# Designing a minibinder for Immunity protein 40

How does a small protein cover a surface that is both greasy and polar? This site on the bacterial Immunity protein 40 mixes hydrophobic side chains with charged groups and exposed strand backbone. Burying the former is generally favorable, but polar groups that lose their water need new partners.

Target sequence: MQALELAKYDKILILGGDILSERNGSLIYAYQLWGDEFQYLNWYCDKLKNENNENYLKRSLNVAKEAIINAKIISEQLNKKCLIVFITD

Starting binder, 94 residues: RASLAEALAANPASYLVLDLEDDVLRVVPPSELGDLAALLPRSIRRVEDGVYRVSRVPSPRDPGRVASVDVRHEEGESRAELVAKAVAEIERLQ

A model of the two together, with the target as the first chain:
Amino acid sequence: MQALELAKYDKILILGGDILSERNGSLIYAYQLWGDEFQYLNWYCDKLKNENNENYLKRSLNVAKEAIINAKIISEQLNKKCLIVFITD
Amino acid sequence: RASLAEALAANPASYLVLDLEDDVLRVVPPSELGDLAALLPRSIRRVEDGVYRVSRVPSPRDPGRVASVDVRHEEGESRAELVAKAVAEIERLQ
């Protein structure tokens, strides 16, 4: 996932993300096309109590990586377009 | 070579997006997200115990405008419910 290495290098804090798909040329939430059971793919990553900023940044990117991998697996199984809109600081 | 961080800072209404087809991060304007721009938060950040700043939520009446409001997280609310409260508050302030 080379894209997240650029976010790490730029020190972009990923607070969460929304998974989108496409129907008839229009963007929609992925769960609206793939099924409501996939709402969990939309994620949030709050700072933990006593977590310093460096650890939060590192963890936020790791959580984002796992969320992207999960979304990719499902989008490929369904043969559907997948975009991720990140919630940043 | 503009960094992603600089692009986001210069374009506070814009979103960081990844299209899994090409694995490229882009900073895109709200217009590229269509009707969803009104529903997608740009930022959600805890500013006090139980209080979140939901930033860059487009106004339902003026999707080109981006606002920031502080909303209280009530026990048991999801993040989607928190965002819905932020949208409603922005509409009330218009």

All structures here are computed, and every verdict on binding comes from a prediction about the interface, not from a measurement.

At the start, the binder's first strand and the following loop pair with the backbone of target C82, I84 and F86. Each step edits the parent sequence, meaning the best design so far, and is compared with it. Target residues are marked as such, and all others belong to the binder.

## Step 1: A2→E/A84→D

What happens when two alanines become acidic?

Result: Predicted binding is unchanged, and the parent sequence stays. Neither position 2, near the N-terminus, nor position 84, in helix 2, has a lasting contact with the target before or after.

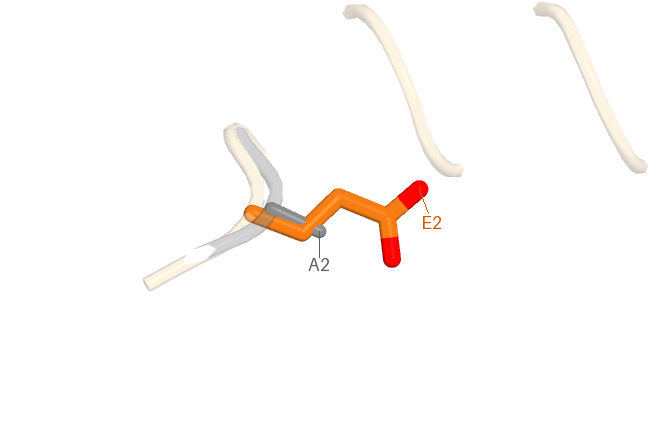
A2→E has no target residue near enough to draw; close-ups show the old side chain in gray, the new in orange and any target residues in blue. In every panel, a dashed line is a polar contact in that particular model; only those that persist from model to model count as bonds in the text.

## Step 2: L18→M/L36→F

Does it matter if two leucines become other hydrophobic residues?

Result: Predicted binding holds level, so neither edit is kept. In strand 1, M18 preserves leucine's packing against target I68 and F86 and its backbone bond to target I84, while also reaching target M1. Loop residue F36 covers the same patch as L36: target L20, L27, I28 and Y29.

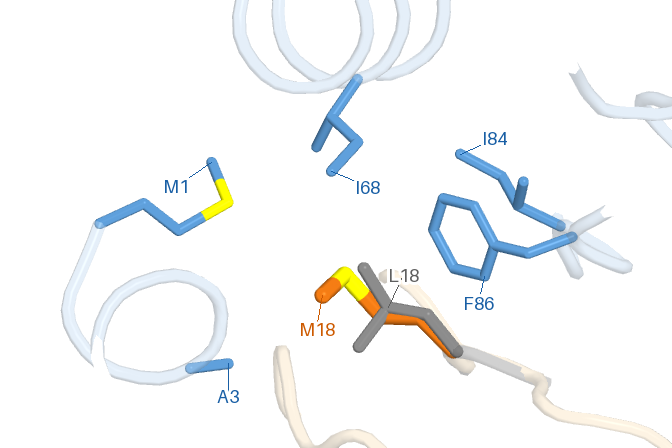
L18→M among target M1, A3, I68, I84 and F86.

## Step 3: P41→Y/R79→Y

How do tyrosines fare in a loop and in helix 2?

Result: The pair is predicted to diminish binding and is dropped. P41 rests on target I87 and R79 on target Y44, but neither tyrosine finds a steady partner here. R42 and S43 also lose hydrogen bonds to the backbone of target T88. Either edit could be responsible.

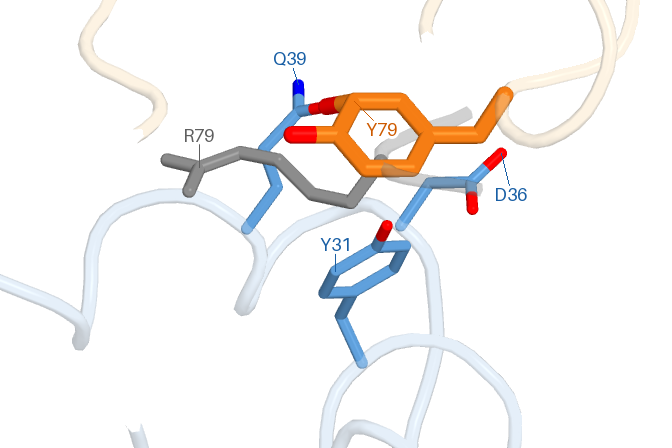
R79→Y near target Y31, D36 and Q39, with the old binder laid onto the new pose.

## Step 4: L16→V/R45→Q

What follows from shortening a side chain in strand 1 and removing a charge from strand 3?

Result: Predicted binding is reduced, and the parent sequence stands. V16 retains its backbone bond and packing with target F86 but, unlike leucine, does not reach target I12 or T88. Q45 gives up a salt bridge to target D89. Both losses are plausible causes.

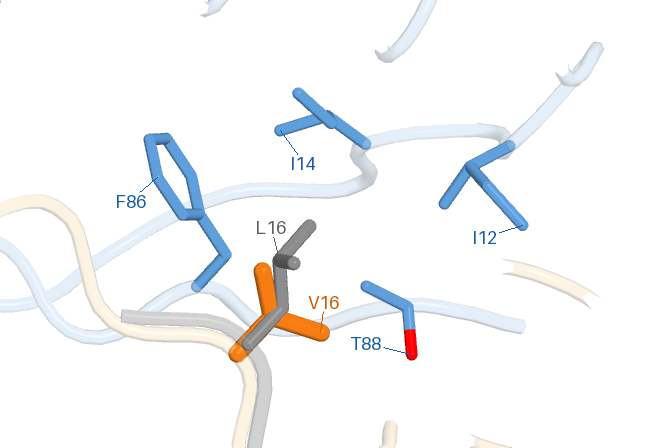
L16→V beside target I12, I14, F86 and T88.

## Step 5: L36→A/H73→F

What if one loop loses a leucine while another gains a phenylalanine?

Result: Predicted binding stays about the same, and the edits are set aside. A36 only grazes target L27, leaving most of leucine's patch, and position 73 has no stable contact in either form. The packing of L36 appears dispensable in this setting.

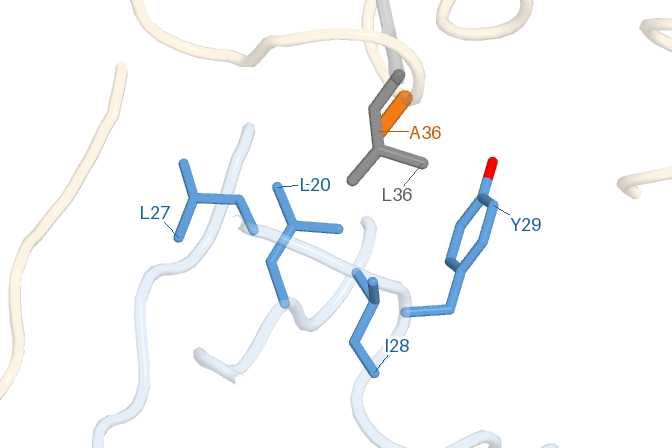
L36→A facing target L20, L27, I28 and Y29.

## Step 6: L16→F/L36→F

How does the interface respond to aromatic rings in place of two leucines?

Result: These edits reduce predicted binding and are discarded. Both rings keep the leucines' partners, so their contacts offer no clear explanation. Since F36 is tolerated in step 2, F16 is the likelier cause, perhaps because its rigid bulk fits less well beside the paired strands.

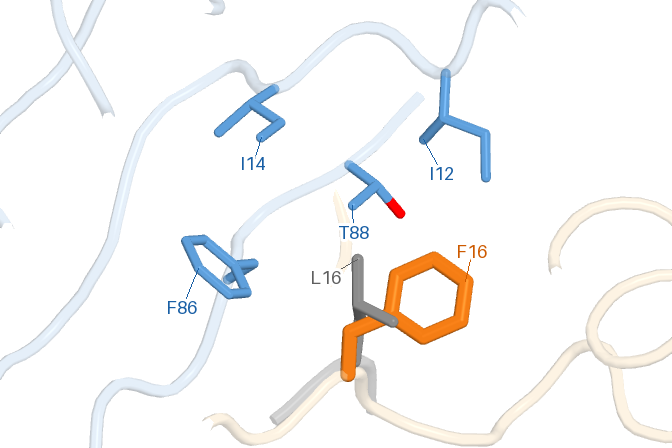
L16→F next to target I12, I14, F86 and T88.

## Step 7: A5→R/R79→Y

What comes of an arginine in helix 1 together with a tyrosine in helix 2?

Result: Predicted binding is improved, and this becomes the parent sequence. Where A5 only brushes the target, R5 hydrogen-bonds to the backbone of target D10 and K11 and lies against the latter. Y79 keeps arginine's contact with target Y44, adds target I87 and hydrogen-bonds to target D18.

These gains apparently outweigh the losses, which include R45's salt bridge, although neither edit can be credited alone. The contrast with step 3 suggests that Y79 depends on its surroundings, possibly on having proline at 41.

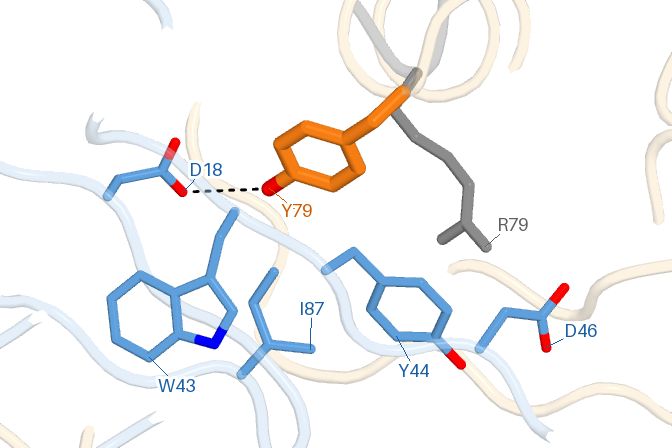
R79→Y among target D18, W43, Y44, D46 and I87.

## Step 8: L8→M/S43→T

Do conservative edits in helix 1 and strand 3 make a difference?

Result: Predicted binding is greatly reduced, so both are rejected. L8 sits against target I12, whereas M8 meets target T88 instead, and nearby R5 stops packing against target K11. Position 43 makes only glancing contact either way. Helix 1 may be less well seated, but threonine's added branch could also contribute.

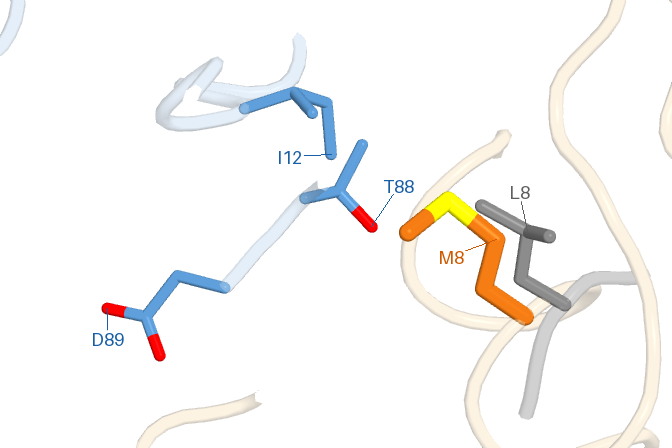
L8→M with target I12, T88 and D89.

## Step 9: A38→P/L39→H

What do proline and histidine do side by side in a loop?

Result: They are predicted to boost binding, and both enter the parent sequence. P38, like alanine, makes no steady contact. H39 replaces leucine's packing against target Y29 with a backbone hydrogen bond to that residue. P41 and Y79 now nestle against target D18, and A80 against target Q39, although L40 loses some packing.

Because proline restricts the backbone, the benefit may come from loop shape, but the two edits are not tested separately.

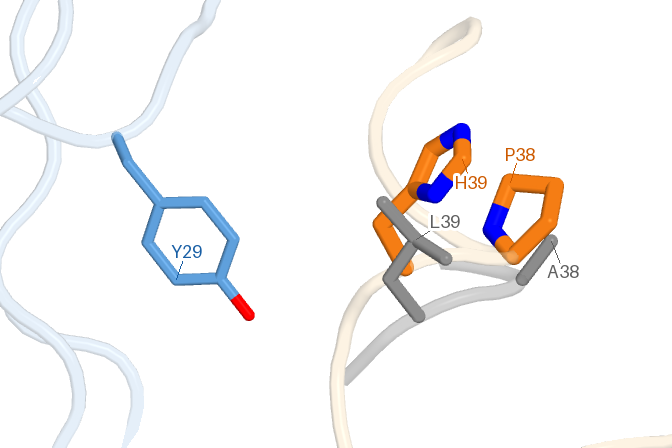
A38→P/L39→H beside target Y29.

## Step 10: S55→D/A84→D

What is the effect of aspartates in strand 4 and helix 2?

Result: Predicted binding is sharply reduced, and the parent sequence is retained. Neither position engages the target before or after, so direct contacts cannot explain this. Elsewhere, H39 loses its bond to target Y29 and P41 leaves target D18. D84 is tolerated in step 1, which tentatively points to an indirect effect of D55.

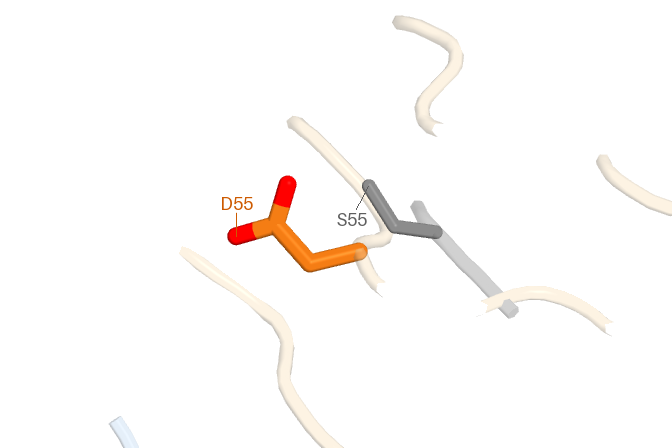
S55→D, with the old binder laid onto the new pose and no target residue close enough to draw.

## Step 11: Y15→F/H39→R

Does anything change when strand 1 loses a hydroxyl and the loop histidine becomes arginine?

Result: Predicted binding is essentially unchanged, and neither edit is adopted. F15 leans on target V85 just as tyrosine does, and R39 maintains the backbone bond to target Y29. A bond made through the backbone plausibly allows more than one side chain.

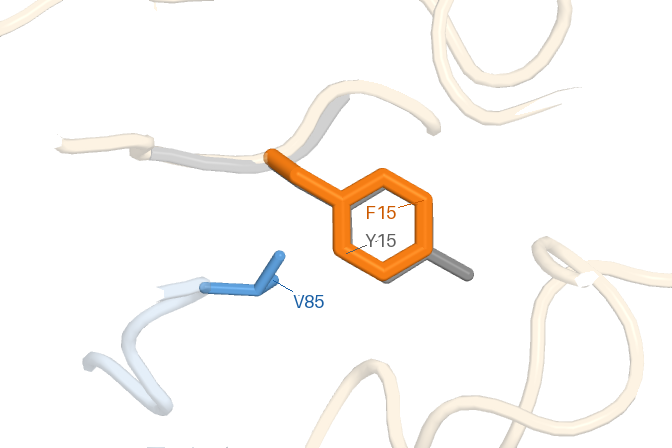
Y15→F against target V85.

## Step 12: S43→P/I44→R

How does strand 3 take to a proline followed by an arginine?

Result: The edits are predicted to diminish binding severely and are dropped. I44 packs against target Y44 and I87 and makes a backbone hydrogen bond to the former, while R44 merely skims target I87 and T88. P43 loses serine's faint contact. A charge probably suits this hydrophobic spot poorly, and proline may distort the strand.

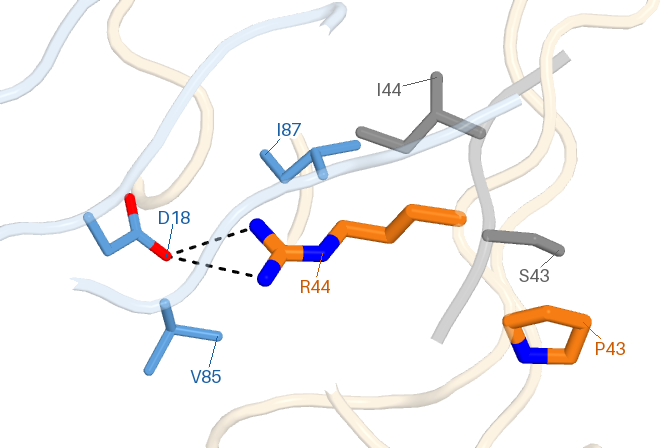
S43→P/I44→R near target D18, V85 and I87, with the old binder laid onto the new pose.

## Step 13: E6→A/Y79→F

What if helix 1 sheds a charge and helix 2 a hydroxyl?

Result: Predicted binding is reduced, leaving the parent sequence in place. Position 6 has no steady partner either way. Y79 hydrogen-bonds to target D18 and packs against target D18, N42, W43 and Y44, whereas F79 meets only target Y44 and D46. The hydroxyl probably helps hold the ring in position.

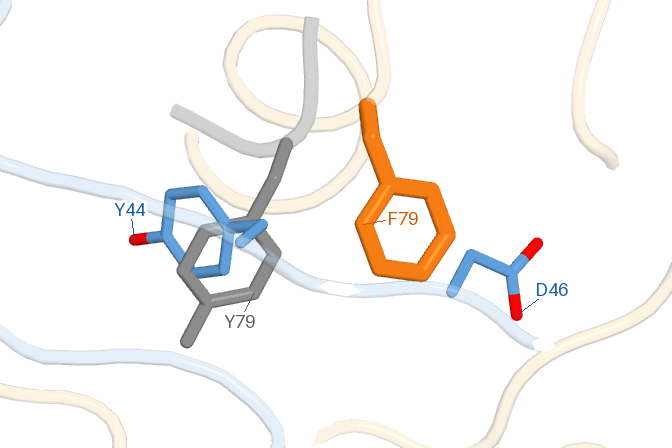
Y79→F by target Y44 and D46, with the old binder laid onto the new pose.

## Step 14: L36→A/L40→A

What happens when two leucines in one loop are trimmed to alanine?

Result: Predicted binding is greatly reduced, and the pair is discarded. A36 still reaches target L20, L27 and I28, but A40 loses leucine's hold on target D18 and Y29. The binder shifts, and I44 parts from target Y44. Given step 5, the likely cause is the loss of L40, or of both leucines together.

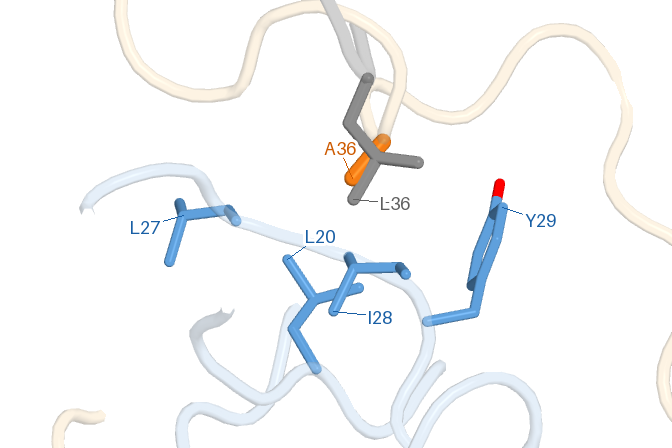
L36→A opposite target L20, L27, I28 and Y29.

## Step 15: R45→Y/Y79→L

How does the design fare with tyrosine in strand 3 and leucine in helix 2?

Result: This combination reduces predicted binding and is not kept. Position 45 makes only slight contact in either form. L79 settles against target L15, Y44 and D46, with a backbone bond to the last, but lacks tyrosine's bond to target D18. As in step 13, a purely hydrophobic side chain seems an incomplete substitute.

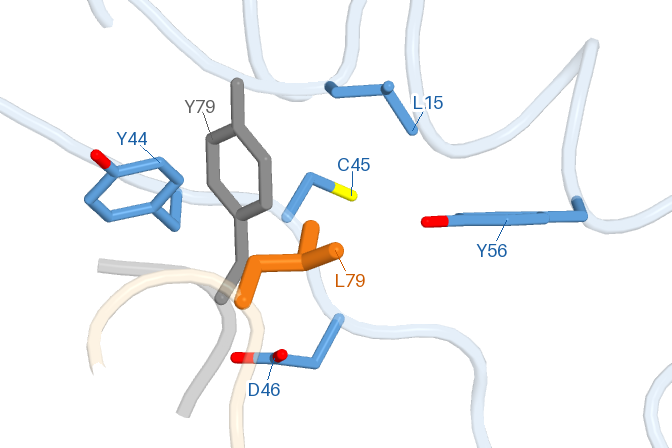
Y79→L amid target L15, Y44, C45, D46 and Y56, with the old binder laid onto the new pose.

## Step 16: E21→S/L33→F

What follows when one loop residue shrinks and loses its charge while another grows?

Result: A large reduction in binding is predicted, so the parent sequence stays. S21 loses glutamate's light touch on target K81. F33 keeps leucine's contacts with target L27 and V85 and adds target L20, yet V17 separates from target V85 and I44 from target Y44. Either lost charge attraction or crowding by the ring could be involved.

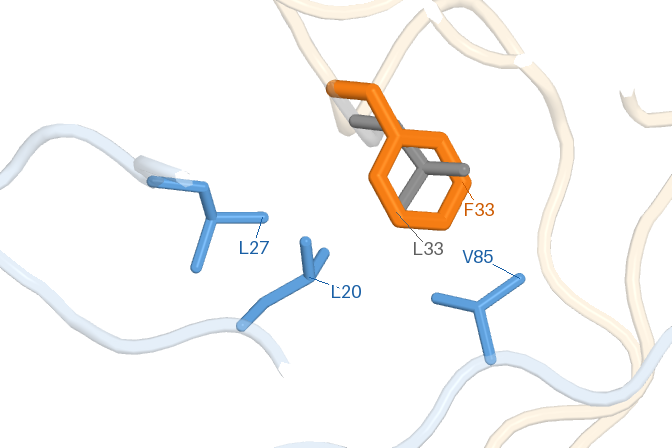
L33→F with target L20, L27 and V85.

## Step 17: D23→K/L33→F

And if the same phenylalanine comes with a charge reversal in strand 2?

Result: Predicted binding is unchanged, and neither edit is carried forward. D23 lightly touches the target's N-terminus, while K23 lies near the like charge of target K72 with no evident net cost. F33 has the same partners as in step 16, which shifts suspicion for that loss toward E21→S, though so faint a contact hardly explains its size.

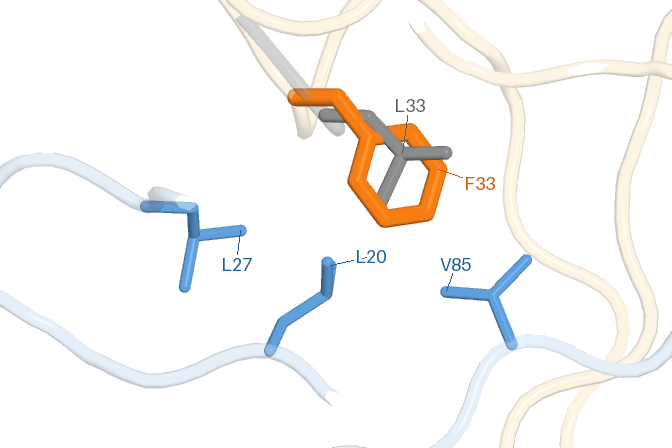
L33→F alongside target L20, L27 and V85.

## Step 18: D23→N/R45→L

What does neutralizing an acid in strand 2 and a base in strand 3 do?

Result: It is predicted to diminish binding, and the edits are rejected. Both positions only brush the target before and after. The cause may be indirect, since neighboring I44 loses its packing and backbone bond with target Y44, and P41 slips off target D18.

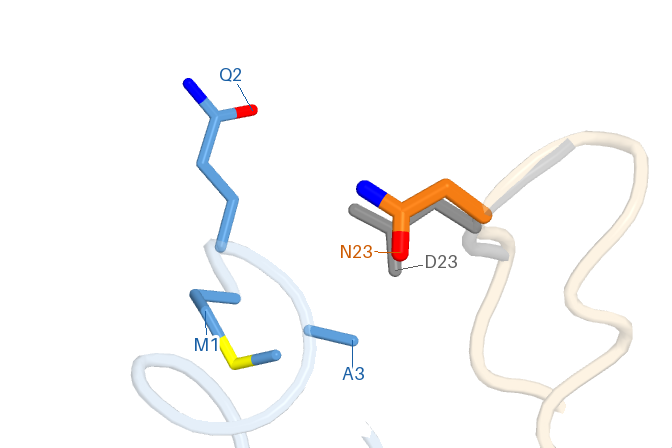
D23→N near target M1, Q2 and A3.

## Step 19: S3→R/L40→Y

What comes of an arginine near the N-terminus and a tyrosine in place of a loop leucine?

Result: Predicted binding is strongly reduced, and the parent sequence remains. Position 3 just grazes target D10 either way. Y40 keeps leucine's partners, adds target V85 and I87, and hydrogen-bonds to the backbone of target V85. However, L33 loses target V85 and H39 its bond to target Y29, suggesting that the larger ring gains contacts at its neighbors' expense.

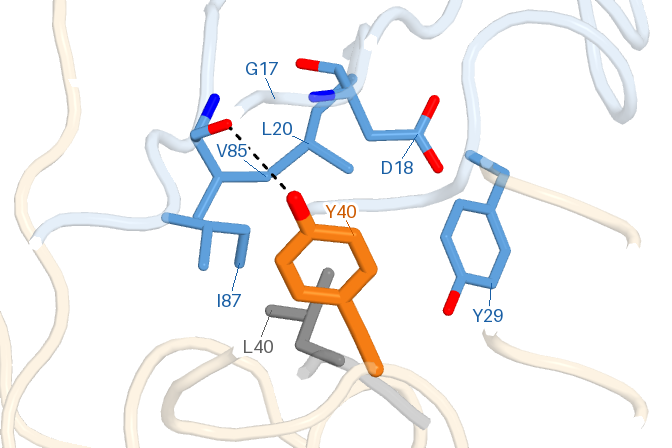
L40→Y among target G17, D18, L20, Y29, V85 and I87.

## What this target wants from a binder

The best design comes from step 9 and carries A5→R/A38→P/L39→H/R79→Y. Its predicted binding is greatly improved over the start, and its interface is modelled with confidence.

Final sequence: RASLREALAANPASYLVLDLEDDVLRVVPPSELGDLAPHLPRSIRRVEDGVYRVSRVPSPRDPGRVASVDVRHEEGESYAELVAKAVAEIERLQ

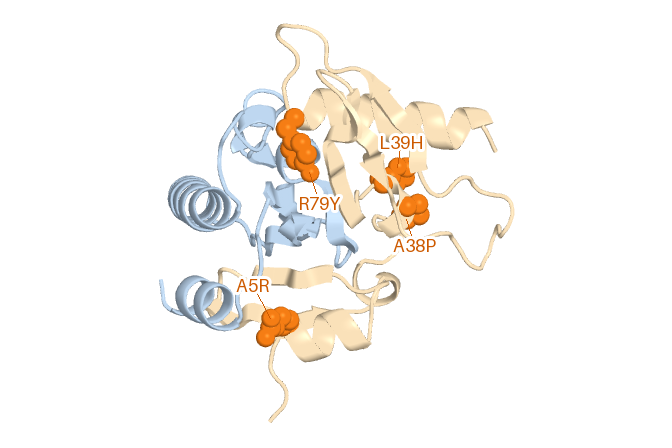
The final complex, with the target in pale blue, the binder in pale orange and side chains that differ from the start as orange spheres.

The predictions favor a paired strand lined with hydrophobic side chains. L16, L18 and L20 bond to the backbone of target F86, I84 and C82, respectively, with L4, Y15, V17 and L25 packing nearby. Leucine appears preferable at 16, while 15 accepts phenylalanine and 18 methionine.

Around target D18, Y29, Y44 and I87, they favor moderately sized nonpolar residues at 40, 41 and 44 (leucine, proline and isoleucine), plus tyrosine at 79, which offers both a ring and a hydroxyl for target D18. Position 36 is more forgiving. R5, reaching the target backbone, and the P38/H39 loop also belong to the favored design, although all the evidence comes from paired edits.

The predictions argue against alanine or tyrosine at 40, proline at 43 with arginine at 44, and removing the hydroxyl at 79. They also counsel caution with L8→M/S43→T, E21→S and S55→D, which accompany large predicted losses even though these positions have little or no contact with the target.